Designing an antibody Fv against a DUF5071 protein

The target is the DUF5071 domain-containing protein of Lysinibacillus telephonicus, possibly a single domain: MKYILRKQFEEKHMIEAEKILNHLTLTSDNAEPHLLQLFQLLKDGKISLTNQIAEVMLRFPTEITPFLFDVFGNLEESVDLKAACLQLLVPNVPFFVKIALEDELQRIANNPTEEEKGINLDKKAHEVLNGFI

The starting Fv, numbered sequentially along each chain: VH: DVQLQESGPSLVKPSQTLSLTCSVTGDSISGGIWSWIRKFPGNRLEYMGYVKNPRKPYYNPSLKSRISITRDTSKNQYYLDLNSVTTEDTATYYCANSDLEYWGQGTLVTVSA VL: DIVLTQSPATLSVTPGNSVSLSCRASQSVGLNLHWYQQKSHESPRLLIKFAAQSVSGIPSRFSGSGSGTDFTLSINSVETEDFGMYFCQQGLSVPFTFGGGTKLEIK

This is the structural model for those sequences.
């Protein structure tokens, strides 16, 4: 029962995300409202940040900048979301975005929380920081 | 709109320090990164480095031991010091904002005996 | 350092004709490729940002395309005011690097 309800919940939000991605792929108009909906789904943990979602997001480098600042500016944010952002988004954003995140990435690399260390987020932050140079 | 203006000497002797000032209006230098770029005779552009608040500079490794970039937020100015110059440092020097959208007019610095 | 290679080095064109300028990166820069114009005795002027995004105040005859390693600046119907130097610049990682430039001159 509980597993079935969770699976239906995840499918509903993935369908919603797919509609957003299709809109962003087919048109450049009014992208920001759809991007904001996508960002909220990611921050609420209703969908996972996948390669497909990241590829679409990277087409909007200016618009994803506030999202990344919100994710890494919030210590209480999901470590799984931070890990996906470090893997899929941060290496490909403009340098001025990377440098704005640098202090928090240095904190994760050198002074991780127990939860961050538990998923090796410190090691992932080190790898990303080494790619900045 | 943001405006940047370079100032400093146009002639510097070999082995001396080249010192330039960038004056910024229309934005505060306390946020973002603030850059120096130079253009050699022959149209080659070289990114020299930046300063970031709170005083985290970056220097191109090609210049690392000779370059210093500093700022004074109370004057809204930032500075380039290039030590031990040679004639190969003759170039037009530009200051620019973080995404290199706004550039100063450039100042030609000649290094000659 | 990411090397940007521009071609051709010089492009001679009759006003009214259209041209394309090439910039190739030694490794992928995604969309982090920008185009500048520099006329004699002037500072660089940003024409196109993020490969293809327009810049306020730039004539619509300037357009950009590409991603990753191969980029193109197109000038539709060249005007006499367009002659000068054109540079590409990558903004993905420091040091930021510039192409060697393409000189656009009257044929």
């Amino acid at each position: 029962m509980k597993y079935i309800l969770r699976k239906q919940f995840e499918e509903k939000h993935m369908i919603e995300a797919e509609k957003i991605l299709n809109h962003l792929t087919l048109t450049s108009d009014n992208a920001e409202p759809h991007l904001l909906q996508l960002f909220q789904l990611l921050k609420d943990g209703k969908i996972s940040l996948t390669n497909q979602i990241a590829e679409v997001m990277l087409r909007f480098p200016t618009e994803i900048t506030p999202f990344l600042f919100d994710v890494f500016g919030n210590l209480e944010e999901s470590v799984d979301l931070k890990a996906a952002c470090l893997q899929l988004l941060v290496p490909n954003v403009p340098f001025f975005v990377k440098i704005a995140l640098e202090d928090e990435l240095q904190r994760i690399a050198n002074n991780p929380t127990e939860e961050e260390k538990g998923i090796n987020l410190d090691k992932k932050a080190h790898e990303v920081l080494n790619g900045f140079i | 709109d943001v405006q940047l203006q370079e100032s400093g000497p146009s002639l510097v002797k070999p082995s001396q320090t080249l010192s330039l000032t960038c004056s910024v209006t229309g934005d505060s230098i306390s946020g973002g990164i603030w850059s120096w770029i130079r253009k050699f005779p022959g149209n080659r552009l070289e990114y020299m480095g930046y300063v970031k608040n709170p005083r985290k500079p970056y220097y191109n490794p090609s210049l690392k031991s000779r370059i210093s970039i500093t700022r004074d937020t109370s004057k809204n100015q930032y500075y380039l010091d290039l030590n031990s110059v040679t004639t190969e440092d003759t170039a037009t020097y530009y200051c620019a904002n973080s995404d290199l959208e706004y550039w100063g007019q450039g100042t030609l610095v000649t290094v000659s005996a | 350092d990411i090397v940007l290679t521009q071609s051709p080095a010089t492009l001679s064109v009759t006003p009214g004709n259209s041209v394309s300028l090439s910039c190739r990166a030694s490794q992928s820069v995604g969309l982090n490729l920008h185009w500048y114009q520099q006329k004699s005795h002037e500072s660089p002027r940003l024409l196109i940002k993020f490969a293809a995004q327009s810049v306020s105040g730039i004539p619509s005859r300037f357009s950009g395309s590409g991603s990753g390693t191969d980029f193109t600046l197109s000038i539709n119907s060249v005007e006499t005011e367009d002659f000068g130097m054109y540079f590409c610049q990558q903004g993905l990682s420091v040091p930021f690097t510039f192409g060697g430039g393409t000189k656009l001159e009257i044929k």

All structures here are computer models, and every binding outcome is a prediction drawn from them, not a measurement.

1. Q: Heavy-chain K52 touches target I99 and hydrogen-bonds to its backbone, while light-chain G91 shares a backbone hydrogen bond with target F95. Is heavy-chain K52→F + light-chain G91→L likely to reinforce binding? A: Yes, likely reinforced, and this becomes the baseline. The phenylalanine keeps the I99 contact, heavy-chain R55 takes over that backbone bond, and the leucine adds target P94. Covering more nonpolar surface probably helps.

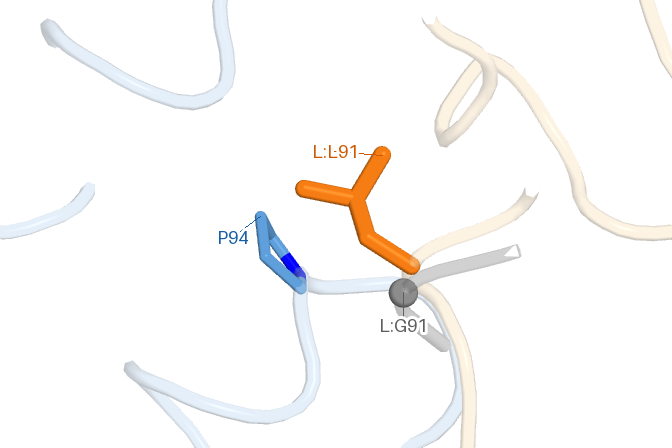
Light-chain G91→L beside target P94, with the old side chain gray, the new one orange and the target blue. Throughout, dashed lines are the polar contacts of just the one model drawn; a bond that most other predictions lack is treated as absent in the text.

2. Q: Light-chain L31 rests against target R59; light-chain N32 touches target P94 and hydrogen-bonds to the target's N92 backbone. Is light-chain L31→H + N32→G predicted to bind less well than the baseline? A: Yes, far less well, so the baseline stays. The histidine adds contact and a backbone bond with target L58, but glycine holds nothing steadily. Losing the asparagine's bond may be the larger cost.

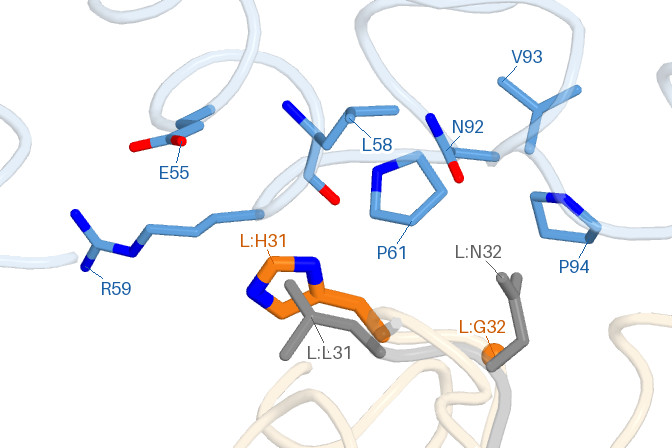
Light-chain L31→H + N32→G near target L58, R59, N92 and P94.

3. Q: Heavy-chain S98 has no steady contact, and light-chain F96 meets target F95. Does heavy-chain S98→L + light-chain F96→E leave predicted binding better or worse? A: Neither; it looks about equal, and the mutant is dropped. The glutamate only grazes F95, but the leucine reaches target F96 and two heavy-chain tyrosines gain contacts, perhaps compensating.

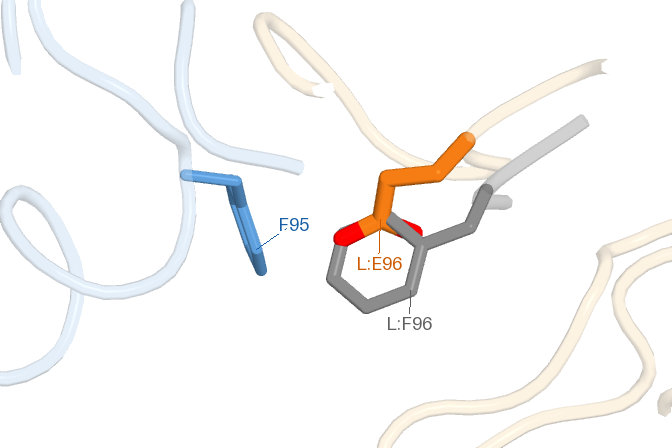
Light-chain F96→E beside target F95.

4. Q: Light-chain G30 lacks a steady partner, and light-chain S93 skims target F95. Is light-chain G30→N + S93→T a good or bad idea for binding? A: A good idea: predicted affinity rises, giving a new baseline. The asparagine meets target N92, the threonine brushes target F95, G131 and F132, and heavy-chain R55 settles against target I99. A wider footprint may explain the gain.

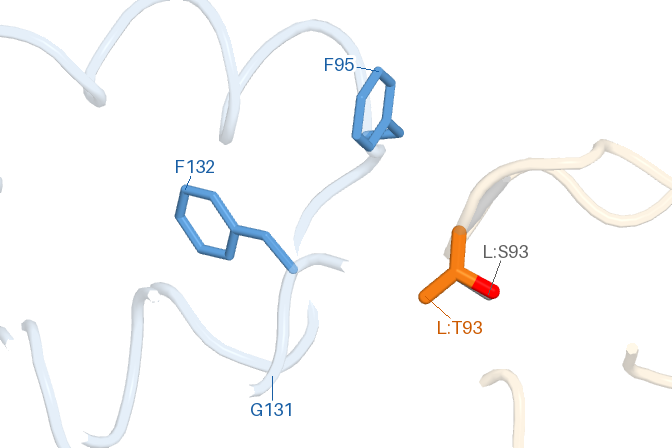
Light-chain S93→T near target F95, G131 and F132.

5. Q: Light-chain L91 touches target P94 and bonds to the target's F95 backbone; light-chain F96 also contacts F95. Is light-chain L91→W + F96→I likely to reinforce the interaction? A: No, likely badly undermined, so both are discarded. Tryptophan keeps the bond but trades P94 for target F96, and isoleucine still meets F95. Tryptophan may be too bulky here.

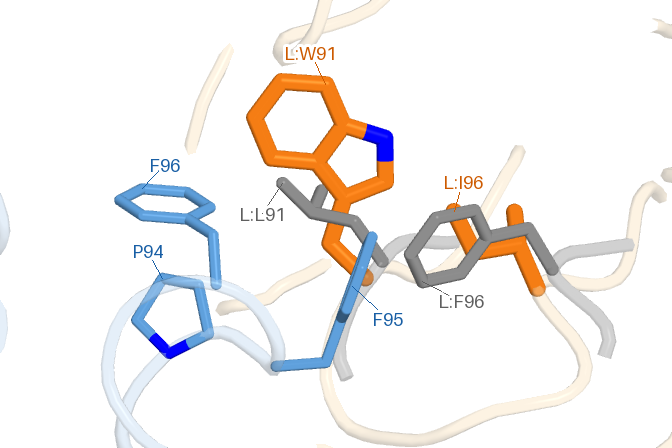
Light-chain L91→W + F96→I with target P94, F95 and F96.

6. Q: Light-chain F50 spans target P61 and P94, and light-chain V94 touches target F95. Is light-chain F50→Y + V94→I expected to bind less well? A: No, about as well, and the baseline stands. Both replacements keep those partners, probably because they preserve a ring against the prolines and a nonpolar branch against the phenylalanine.

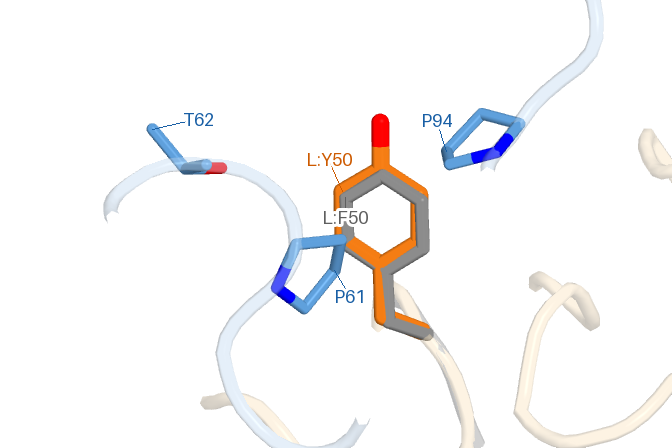
Light-chain F50→Y near target P61, T62 and P94.

7. Q: Heavy-chain Y50 lies against target F95, and light-chain F50 against target P61 and P94. Is modeled binding better or worse with heavy-chain Y50→D + light-chain F50→W? A: Worse, so neither is kept. Tryptophan retains both prolines, but aspartate leaves F95 and merely brushes target F96, while light-chain L91 loses P94. A short acid probably suits this oily patch poorly.

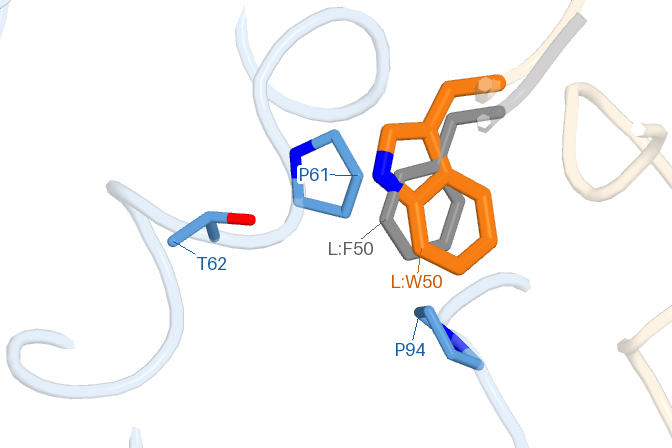
Light-chain F50→W near target P61, T62 and P94.

8. Q: Light-chain L31 contacts target R59, and light-chain V94 contacts target F95. Good idea or bad: light-chain L31→D + V94→S? A: Bad; predicted binding drops sharply, and the baseline holds. The model cannot place this mutant reliably, so contacts offer no explanation. Replacing two nonpolar side chains with small polar ones is a plausible cause.

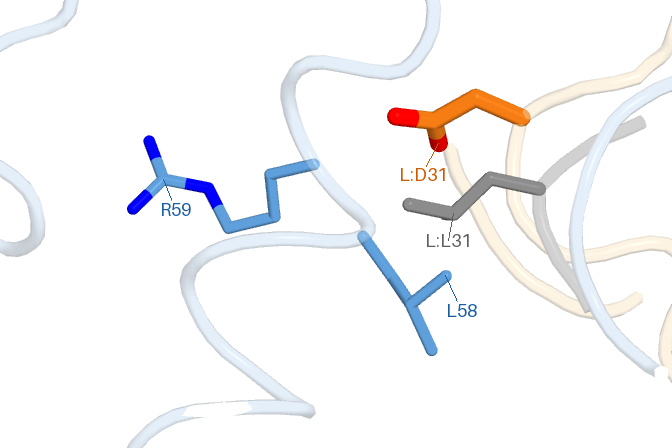
Light-chain L31→D near target L58 and R59.

9. Q: Heavy-chain F52 covers target I99; light-chain N32 touches target P94 and bonds to the target's N92 backbone. Is heavy-chain F52→V + light-chain N32→F likely to strengthen the interaction? A: No, likely greatly weakened, and both are set aside. No dependable binding arrangement emerges. Valine has less reach and phenylalanine cannot make the asparagine's hydrogen bond, so either could be responsible.

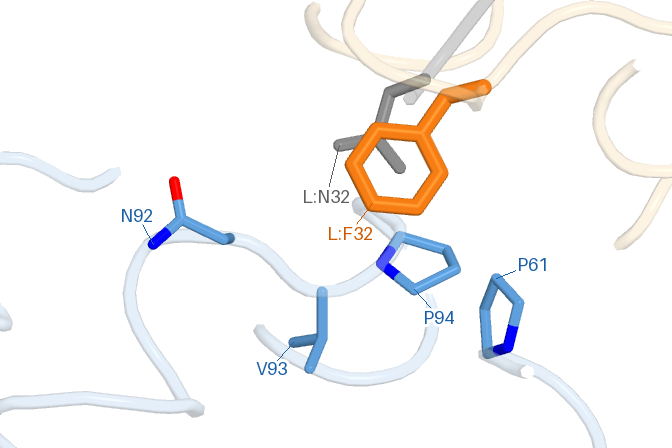
Light-chain N32→F near target P61, N92, V93 and P94.

10. Q: In the baseline, heavy-chain I33 touches target F96, and light-chain F96 touches target F95. Is heavy-chain I33→M + light-chain F96→Y predicted to bind less well? A: No, it binds better in the model and becomes the baseline. Methionine reaches both target phenylalanines, tyrosine keeps F95, and heavy-chain F52 adds target A100. The flexible methionine may fit around the rings more closely, though neither edit is tested alone.

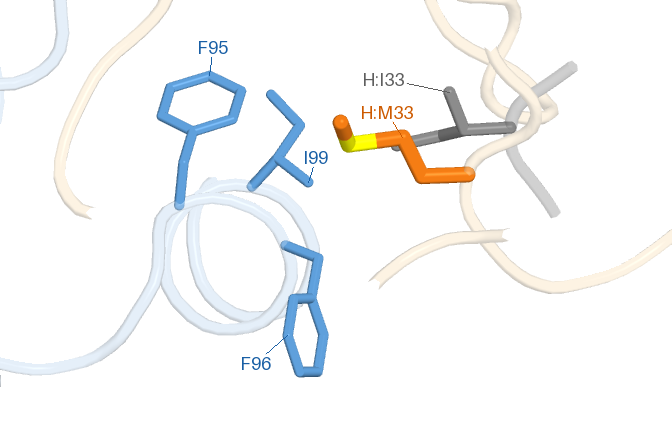
Heavy-chain I33→M with target F95, F96 and I99.

11. Q: Light-chain Q53 hydrogen-bonds to the target's R59 backbone; light-chain L92 touches target N92 and bonds through its backbone to target K98. Does light-chain Q53→V + L92→N make computed binding better or worse? A: Neither, so the baseline remains. Valine leans on R59, and asparagine keeps only faint contacts. Both bonds disappear, but a new one between light-chain S54 and target S28 may offset them.

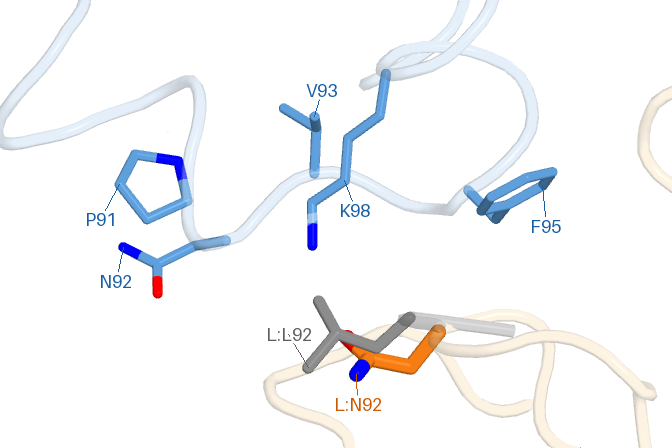
Light-chain L92→N near target N92, F95 and K98.

12. Q: Heavy-chain G32 and N53 make no lasting target contact. Is heavy-chain G32→K + N53→S a good or bad idea? A: Neither, really. Predicted binding holds steady, and the edits are not adopted. The new residues also stay clear of the target, which probably explains the indifference.

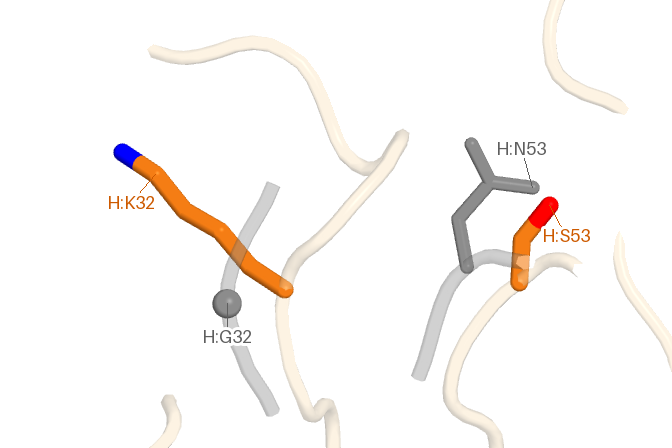
Heavy-chain G32→K + N53→S, with no target residue close enough to draw.

13. Q: Heavy-chain F52 touches target I99 and A100, and light-chain N30 touches target N92. Is heavy-chain F52→Y + light-chain N30→K likely to reinforce binding? A: No, likely left as is, and the baseline stays. Tyrosine keeps I99 but loses A100, lysine keeps N92, and heavy-chain Y50 gains I99. Either ring seems adequate at heavy-chain 52.

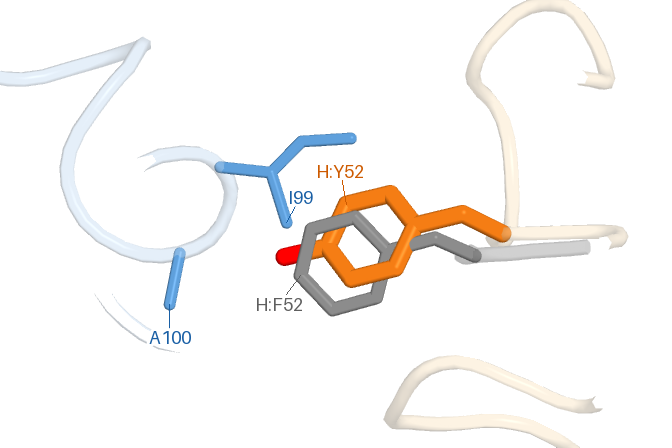
Heavy-chain F52→Y beside target I99 and A100.

14. Q: Light-chain L31 meets target R59; light-chain L91 touches target P94 and F96 and bonds to the target's F95 backbone. Is light-chain L31→W + L91→I expected to bind less well? A: No, about equally, and it is not carried forward. Tryptophan adds target L58 and a bond to the target's E55 backbone, while isoleucine gives up P94. Gains and losses may cancel.

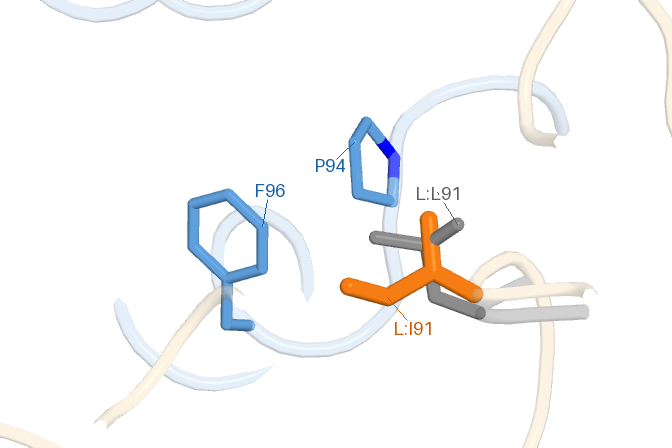
Light-chain L91→I near target P94 and F96.

15. Q: Light-chain N32 engages target P94 and the target's N92 backbone, and light-chain V94 engages target F95. Is predicted binding better or worse after light-chain N32→R + V94→Q? A: Far worse, so the baseline stands. The Fv docks differently, with arginine touching target F95 and I133 and forming a salt bridge with target E102, and glutamine finding no steady partner. These contacts apparently cannot replace the original fit.

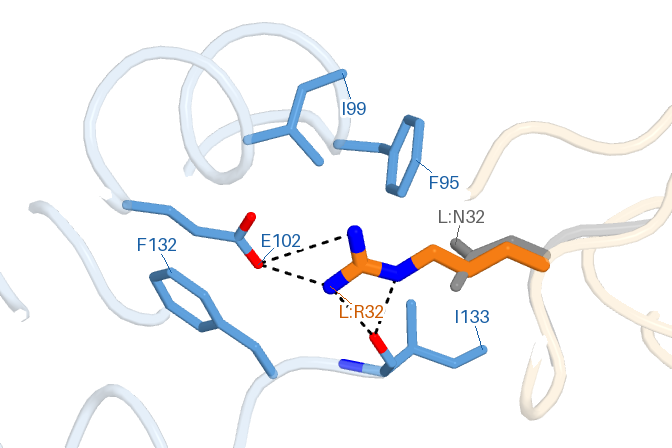
Light-chain N32→R near target F95, I99, E102 and I133, with the old binder laid onto the new pose.

16. Q: Heavy-chain M33 contacts target F95 and F96, and light-chain L31 contacts target R59. Good idea or bad: heavy-chain M33→V + light-chain L31→E? A: Bad; predicted affinity falls steeply, and the mutant is dropped. Valine loses both rings and only skims target I99, while glutamate touches R59 without a salt bridge. Heavy-chain F52 and S98 each lose a contact too, suggesting a loosened nonpolar core.

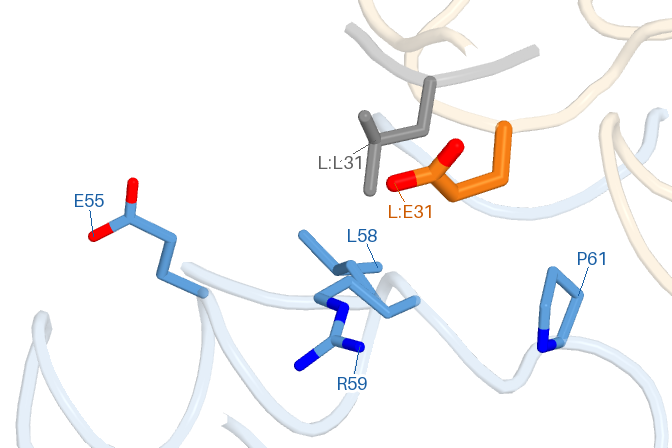
Light-chain L31→E near target E55, L58, R59 and P61.

The best design combines mutants 1, 4 and 10 and is predicted to bind far better than the start: VH: DVQLQESGPSLVKPSQTLSLTCSVTGDSISGGMWSWIRKFPGNRLEYMGYVFNPRKPYYNPSLKSRISITRDTSKNQYYLDLNSVTTEDTATYYCANSDLEYWGQGTLVTVSA VL: DIVLTQSPATLSVTPGNSVSLSCRASQSVNLNLHWYQQKSHESPRLLIKFAAQSVSGIPSRFSGSGSGTDFTLSINSVETEDFGMYFCQQLLTVPYTFGGGTKLEIK

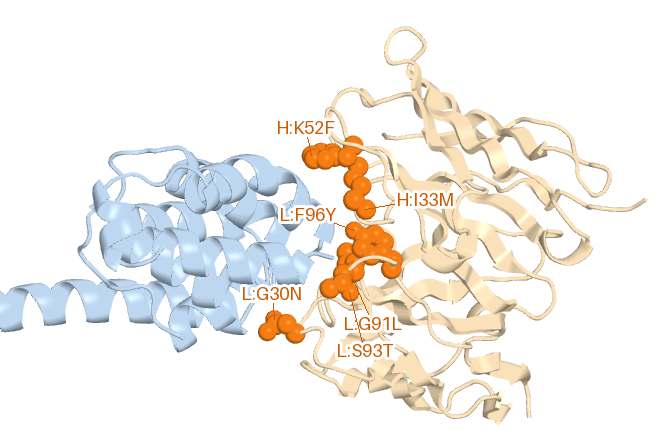
The final complex, target pale blue and binder pale orange, with side chains changed from the start as orange spheres.

The predictions favor nonpolar cover for target P94, F95, F96 and I99: methionine at heavy-chain 33, rings at heavy-chain 50 and 52 and light-chain 50 and 96, and leucine, isoleucine or valine-sized branches at light-chain 91 (leucine or isoleucine) and 94 (valine or isoleucine). Around this core, they favor light-chain N32 bonding to the target's N92 backbone and a sizable hydrophobic residue at light-chain 31 against target R59. In the final model, light-chain N30 also touches target N92, and heavy-chain R55 forms salt bridges with target E102 and D103.

They disfavor replacing light-chain N32, putting acids at light-chain 31 or heavy-chain 50, making light-chain 94 polar, enlarging light-chain 91 to tryptophan, and using valine at heavy-chain 33 or 52. Because the edits come in pairs, each single-position preference remains an inference.